# Minibinder substitutions against a DUF4145 domain-containing protein

The target was a DUF4145 domain-containing protein from Alphaproteobacteria.

Target sequence: MARSKPENIYTTGADFARMFGRMEHALKRSGYLKADRKDAQADWAAYAKSLGAPFFDMVVANGIAKTLIGEPPRKLLADGLEWGPEHPAPLKNVAELIIEGVCRVRNSLIHGEKFVATGQWERDGQLVRDAFAVLIAAAEFAGPIKESNRPSQENARTKV

Starting binder: MSEGEEIREALRILAKELIKELPEFNSEELMIIGDIFQAKKLAEAGELSKERLREIAEKAKKFPKLGRMFSNRLGRFV

Folding the sequences together gives this model.
């Protein structure tokens, strides 16, 4: 019964953006960097791969992101002029959860894009909260600092 | 068991409890939960200060459910 009331999407969005930025910083310091980039950019796809299917299964089992998984944000189609299906297919795995879920939500917020052309403000707020919860859960499940229990592992991604 | 070991164990248990109820928290609470998970990692590395734990406790106190969950596990250390 003590469920939080729907949040203002701007307030929830600001908190999510701050947490997303903290995670980006942690990913870069932990070696999740896109190759061949002039500036350091976090490699969220590599991070999703490191979390793996067990993370996705845990998120589903604990009901952490039901709206984000079941009713994900619409995607702007490749030509940039049309939206994809109003009701995109549910997210199926950890890569989709991170890239098509969390990262898509963050990019839409930063660029002022709506998740759905005329969607309910309550649903948009729920997508942001779910994405926020996924970030928090990912950090706990296998955050960048917890890749190894050895202090000498700062270059682990380059060693066999 | 040392106080440090007790704090680490309390944070481990609290983190499991928070994960099971994660959808029930608003964004302000999720920020604090993020701080709790970070504190857990710091404690595992032997780097968590009591001052940091108290700061988190003060933030959590403003929310009835999160504050109660925190206090149940960590209240005796702050």

All structures and changes in binding described here were predicted by computation, and none was measured.

## 1. Phe25Thr

Binder Phe25, in the loop between the first two helices, only grazed target Arg129. Replacing it with threonine was predicted to be very harmful, so the parent (the best design so far) stayed. The variant could not be placed reliably on the target. So faint a contact does not explain this; the ring may have supported the binder's own loop.

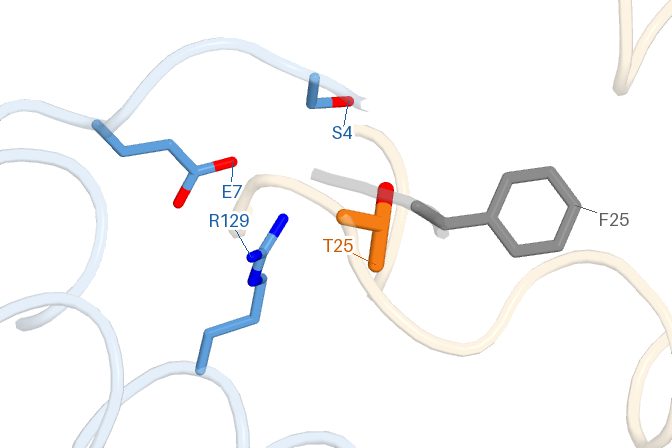
Phe25Thr overlaid on the parent's pose near target Ser4, Glu7 and Arg129, with the old side chain gray, the new one orange and target residues blue. In every panel, a dashed line is a polar contact in that particular model; the text goes by what most predictions agree on, which may be fewer bonds.

## 2. Leu22Phe and Phe25Leu

Leu22, in the binder's first helix, rested against target Ile64, Ala133, Ile136 and Ala137, while Phe25 brushed Arg129. The double substitution was far inferior by the score and was dropped. Its placement was uncertain. A ring at 22 may have crowded the hydrophobic patch, or losing Phe25 may have been enough.

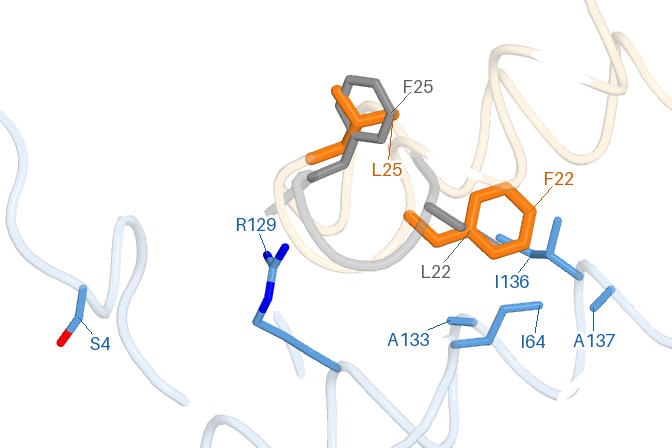
Leu22Phe and Phe25Leu with target Ser4, Ile64, Arg129, Ala133, Ile136 and Ala137.

## 3. Lys20His

Lys20, also in the binder's first helix, lightly touched target Asn62. Histidine was predicted to be harmless but no improvement, and was not kept. It made the same faint contact, suggesting that little depended on this side chain.

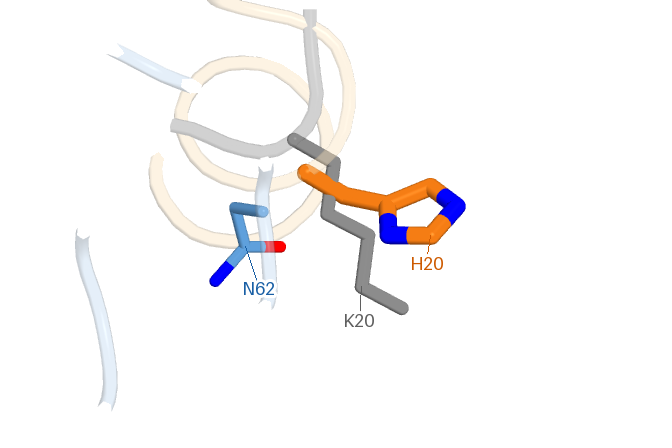
Lys20His beside target Asn62.

## 4. Ala15Arg

Binder Ala15, in the first helix, just reached target Glu140. By the score, arginine was inferior, and the parent stood. Arg15 formed a salt bridge with Glu140, but binder Ile19 and Lys40 stopped packing against that residue. The new charge pair apparently came at the expense of existing contacts.

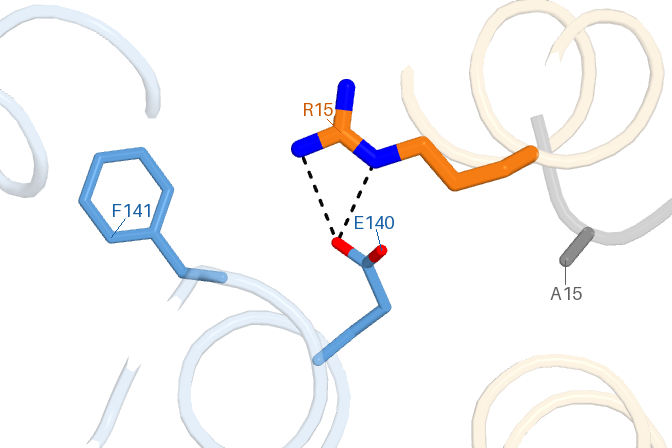
Ala15Arg with target Glu140 and Phe141.

## 5. Glu29Ala and Ile33Arg

In the binder's second helix, Glu29 had no consistent target contact and Ile33 skimmed target Ile136. The pair was predicted to be severely harmful and was discarded. No dependable binding arrangement emerged. A charge beside hydrophobic Ile136 is a plausible cause, although neither substitution was tested alone.

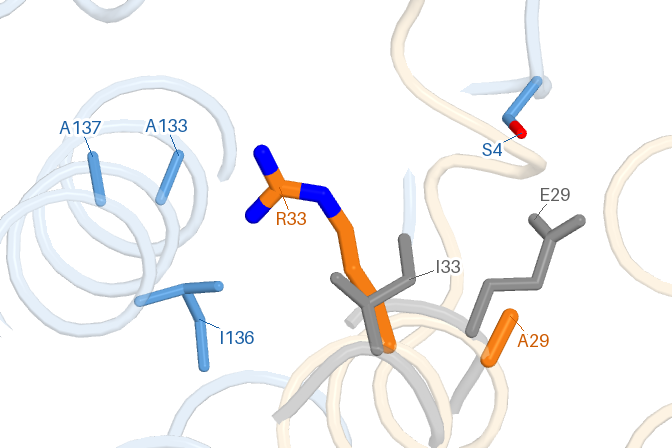
Glu29Ala and Ile33Arg overlaid on the parent's pose near target Ser4, Ala133, Ile136 and Ala137.

## 6. Pro23Gly

Pro23, at the end of the binder's first helix, lay against target Ile64. Glycine was predicted to be helpful, and this variant became the parent. Gly23 made only light contacts with target Gly63, Ile64 and Arg129, so added packing does not explain the gain. Removing the rigid proline may have let the helix end settle more comfortably.

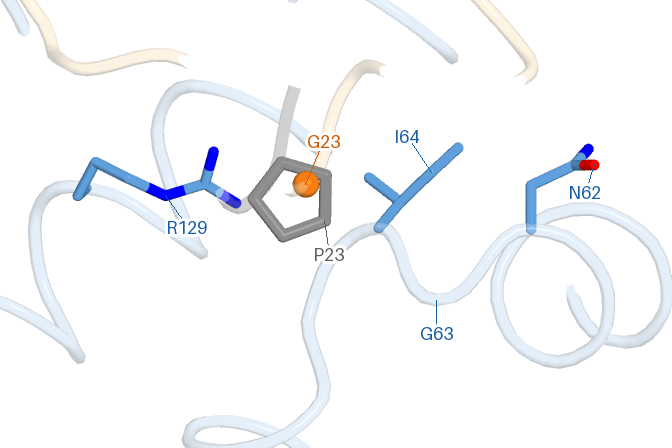
Pro23Gly with target Asn62, Gly63, Ile64 and Arg129.

## 7. Asn26Phe and Lys40Tyr

Binder loop residue Asn26 grazed target Glu7 and Arg129, while Lys40, in the second helix, lay against target Glu140 and formed a salt bridge with it. This round's variant was much inferior by the score and was set aside. Its position on the target was unresolved. Either ring may have been too bulky for its site.

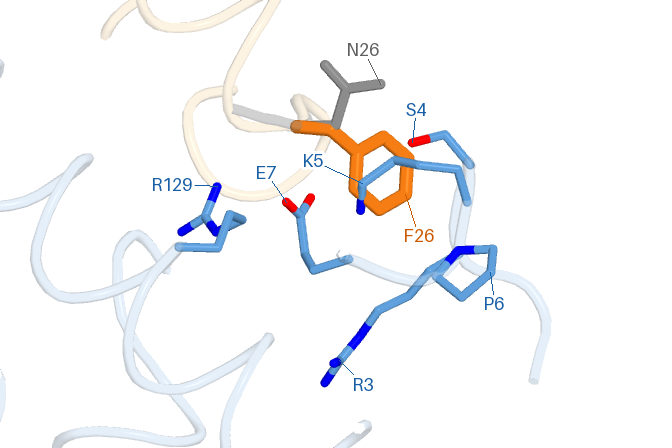
Asn26Phe overlaid on the parent's pose near target Arg3, Ser4, Lys5, Pro6, Glu7 and Arg129.

## 8. Lys40Glu and Leu48His

These substitutions reversed the charge of binder Lys40, the partner of target Glu140, and replaced Leu48, a loop residue with no lasting target contact. Together they were predicted to be harmless, without displacing the parent. Glu40 put a like charge near Glu140, His48 made no steady contact, and binder Leu22 and Ile33 gained packing with target Ile136. The salt bridge seemed dispensable, though that packing may have offset its loss.

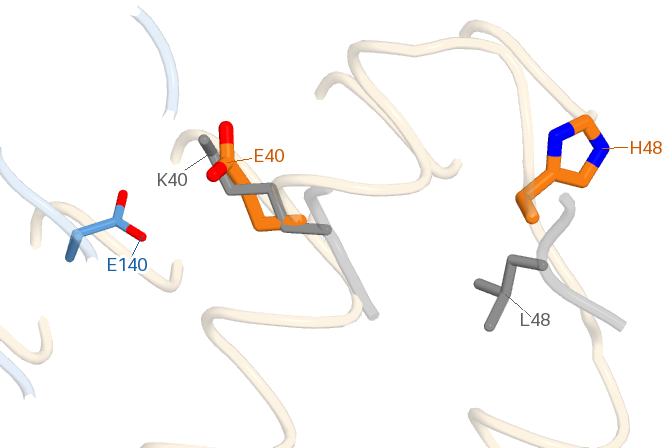
Lys40Glu and Leu48His, with target Glu140.

## 9. Asn26Ala and Ile33Val

Both binder residues had marginal contacts, Asn26 with target Glu7 and Arg129, and Ile33 with target Ile136. The score rated the variant level with the parent, which was retained. The smaller side chains kept the same light contacts, so neither the amide nor the extra carbon appeared necessary.

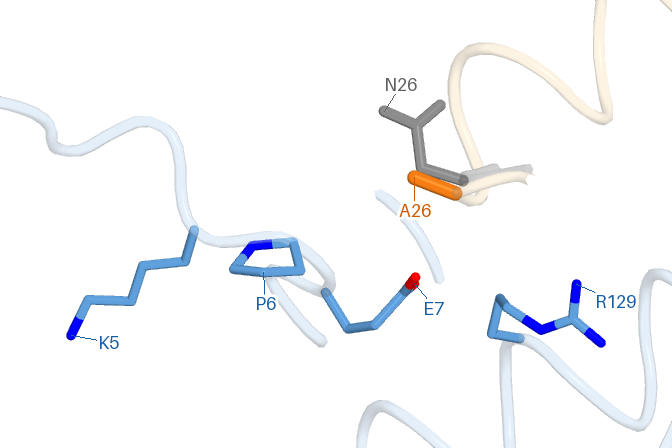
Asn26Ala with target Lys5, Pro6, Glu7 and Arg129.

## 10. Gly23Glu and Gly46Tyr

Binder Gly23 brushed target Gly63, Ile64 and Arg129, whereas Gly46 sat in a loop without regular target contact. Replacing both was predicted to be highly harmful, and the glycines stayed. The modelled complex was unreliable. Glutamate may have fitted poorly beside Ile64, or the binder's fold may have needed glycine's backbone freedom at either site.

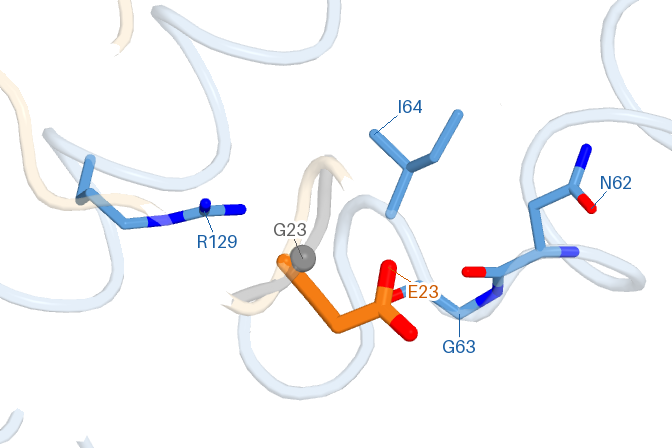
Gly23Glu overlaid on the parent's pose near target Asn62, Gly63, Ile64 and Arg129.

## 11. Ile19Met and Ser27Gly

Ile19, in the binder's first helix, leaned on target Ala137 and Glu140. Ser27, at the start of the second, hydrogen-bonded to target Glu7 and Thr12 and contacted Thr12 and Phe132. The variant was superior by the score, and both substitutions were carried forward.

Met19 kept the old contacts, reached target Met58 and Phe141, and made a backbone hydrogen bond to Asn62. Gly27 held only a backbone hydrogen bond to Glu7. Methionine's longer, flexible chain plausibly filled more of the hydrophobic surface, but the credit cannot be divided between the two changes.

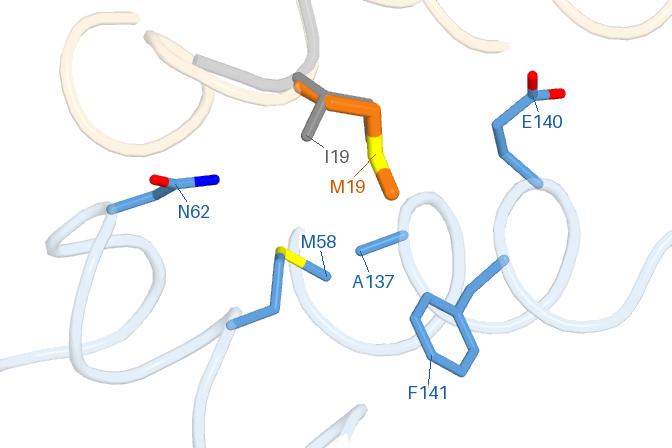
Ile19Met with target Met58, Asn62, Ala137, Glu140 and Phe141.

## 12. Ile33Val and Gln38Arg

In the binder's second helix, Ile33 skimmed target Ile136 and Gln38 had no persistent partner on the target. The combination was predicted to be harmless, with no gain, and was not adopted. Val33 kept the light contact. Arg38 came near the like-charged target Arg22, perhaps tolerably because this was the edge of the interface.

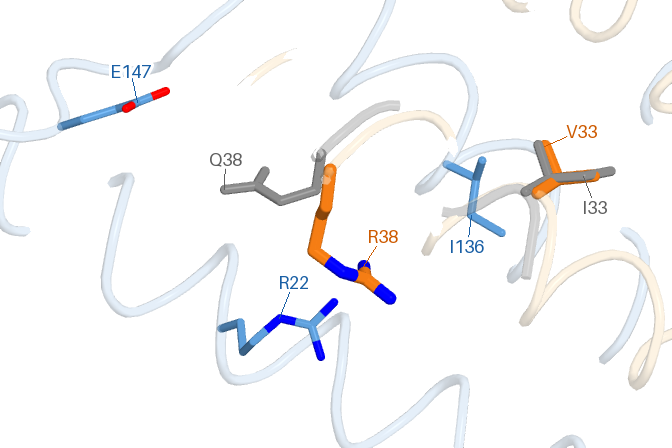
Ile33Val and Gln38Arg with target Arg22, Ile136 and Glu147.

## 13. Ile33Gln and Phe37Arg

Binder Ile33 lightly touched target Ile136, and Phe37, one helical turn along, covered Ile136 and Glu140. By the score this variant was far inferior, leaving the parent in place. It had no trustworthy placement. Two hydrophobic side chains near Ile136 had become polar, and either or both could have been responsible.

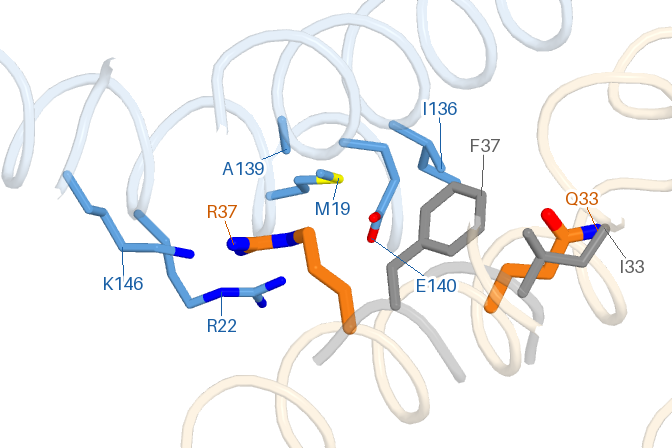
Ile33Gln and Phe37Arg with target Met19, Arg22, Ile136, Ala139, Glu140 and Lys146.

## 14. Phe37Arg and Glu47Val

Binder Phe37, which covered target Ile136 and Glu140, was changed along with Glu47, a loop residue lacking steady target contact. The pair was predicted to be harmless but no better, so the parent remained.

Arg37 lay against target Ala139 and Glu140, hydrogen-bonding to the backbone of the first and forming a salt bridge with the second. Val47 found no lasting partner. The binder shifted: its Met19 lost target Met58 and Asn62, and its Lys40 stopped packing against Glu140. Gains and losses seemingly cancelled, which points to Ile33Gln as the likelier problem in round 13.

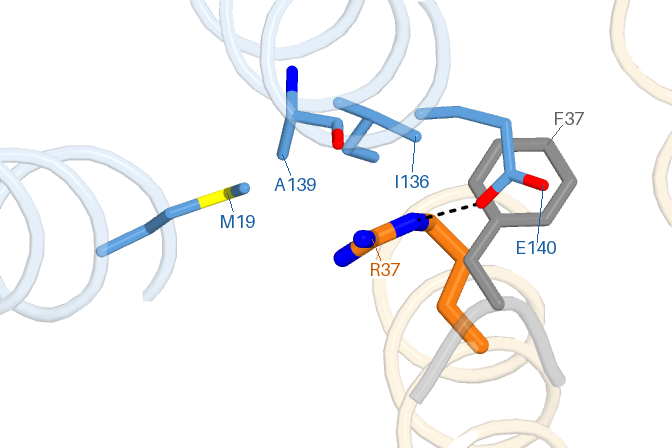
Phe37Arg with target Met19, Ile136, Ala139 and Glu140.

## 15. Phe63Asp

Binder Phe63 sat in a loop with no consistent target contact. Aspartate was neither superior nor inferior by the score and was not kept. It made no steady contact either, which probably explains why so large a chemical change mattered so little.

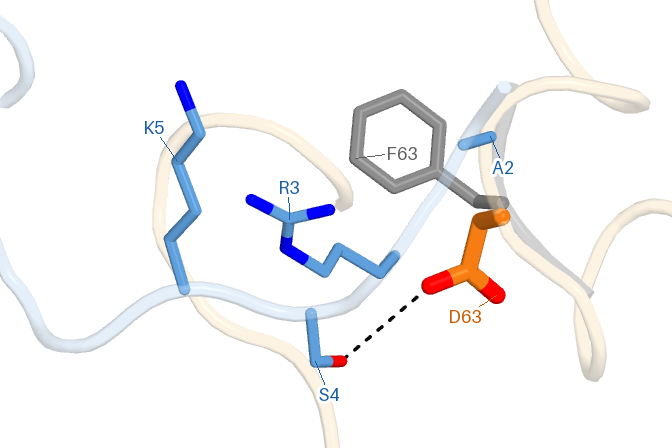
Phe63Asp with target Ala2, Arg3, Ser4 and Lys5.

## 16. Leu22Met

Binder Leu22 nestled against target Ile64, Ala133 and Ala137, with a backbone hydrogen bond to Arg129. Methionine was predicted to be harmless, though no advance, and leucine stayed. Met22 preserved all these contacts and added Ile136, suggesting that a flexible hydrophobic chain of similar size served equally well.

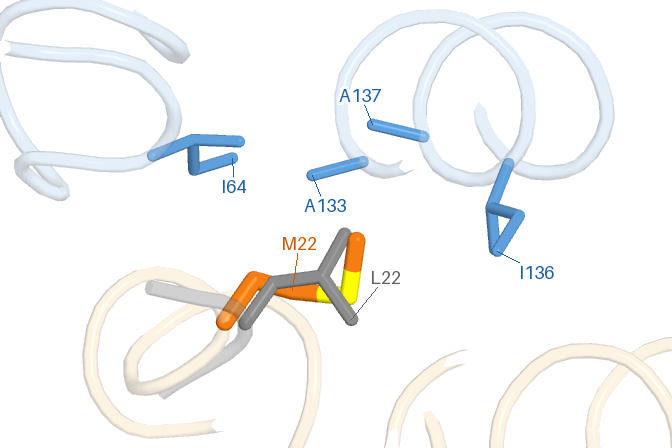
Leu22Met with target Ile64, Ala133, Ile136 and Ala137.

## 17. Met19Ile and Leu22Ile

Binder Met19 spanned target Met58, Ala137, Glu140 and Phe141, while Leu22 contacted Ile64, Ala133 and Ala137. Their backbones hydrogen-bonded to target Asn62 and Arg129, respectively. The two isoleucines were predicted to be harmful and were rejected. Ile19 retained only Ala137, and Ile22 only Ile64 and the Arg129 bond. Side chains that branch next to the backbone probably covered this surface less well, though their separate effects were not resolved.

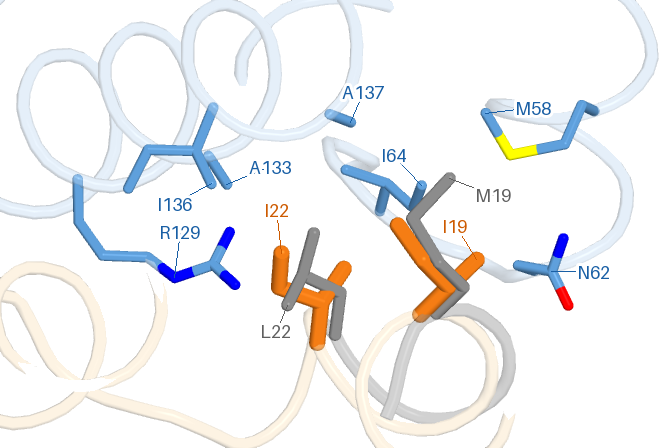
Met19Ile and Leu22Ile with target Met58, Asn62, Ile64, Arg129, Ala133, Ile136 and Ala137.

## 18. Leu30Glu and Phe37Trp

Leu30, in the binder's second helix, sat against target Arg129, Phe132, Ala133 and Ile136, and Phe37 against Ile136 and Glu140. The variant proved greatly inferior by the score and was dropped. It could not be positioned with confidence. Burying a charge at 30 is the likelier cause, but tryptophan's bulk may have contributed.

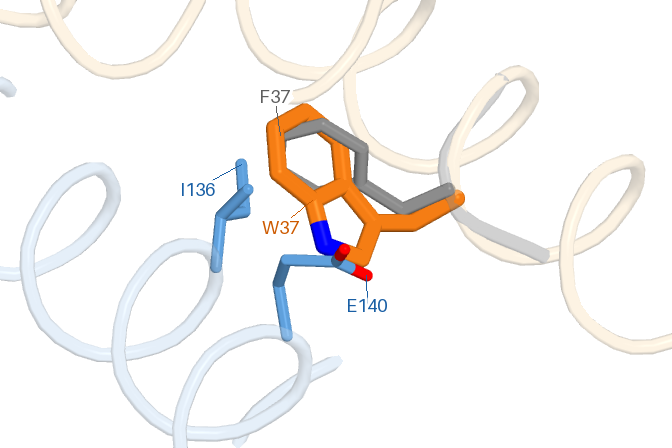
Phe37Trp overlaid on the parent's pose near target Ile136 and Glu140.

## The best design and what the target wants

The best design came from round 11 and carried Ile19Met, Pro23Gly and Ser27Gly. It was far superior to the starting binder by the score, and its interface was predicted with confidence.

Final binder: MSEGEEIREALRILAKELMKELGEFNGEELMIIGDIFQAKKLAEAGELSKERLREIAEKAKKFPKLGRMFSNRLGRFV

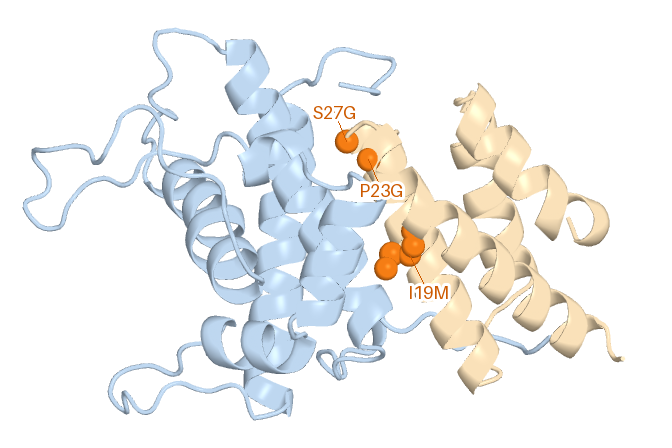
The final complex, with the target pale blue, the binder pale orange and side chains that differ from the start as orange spheres.

The predictions favored hydrophobic coverage of the target helix running from Arg129 to Phe141, together with nearby Met58 and Ile64. On the binder, that meant methionine at 19, leucine or methionine at 22, and leucine at 30. Met31, which was never varied, contacted target Asp15 and Phe132. Isoleucine or valine suited binder position 33, and position 37 accepted phenylalanine or, with a shifted pose, arginine.

Around the binder's first loop, the predictions favored glycine at 23, Phe25 despite its sparse contacts, and a small residue at 26. Glycine at 27 accompanied the gain from Met19. Salt bridges to target Glu140 seemed to offer little, since neither adding one nor losing one improved the design, and the cost of losing one was not detectable.

The predictions argued against threonine at binder position 25 and arginine at 15. On the weaker evidence of paired substitutions, they also disfavored polar or charged residues at 30 and 33, isoleucine at both 19 and 22, glutamate at 23, and new or larger rings at 22, 26, 37, 40 and 46.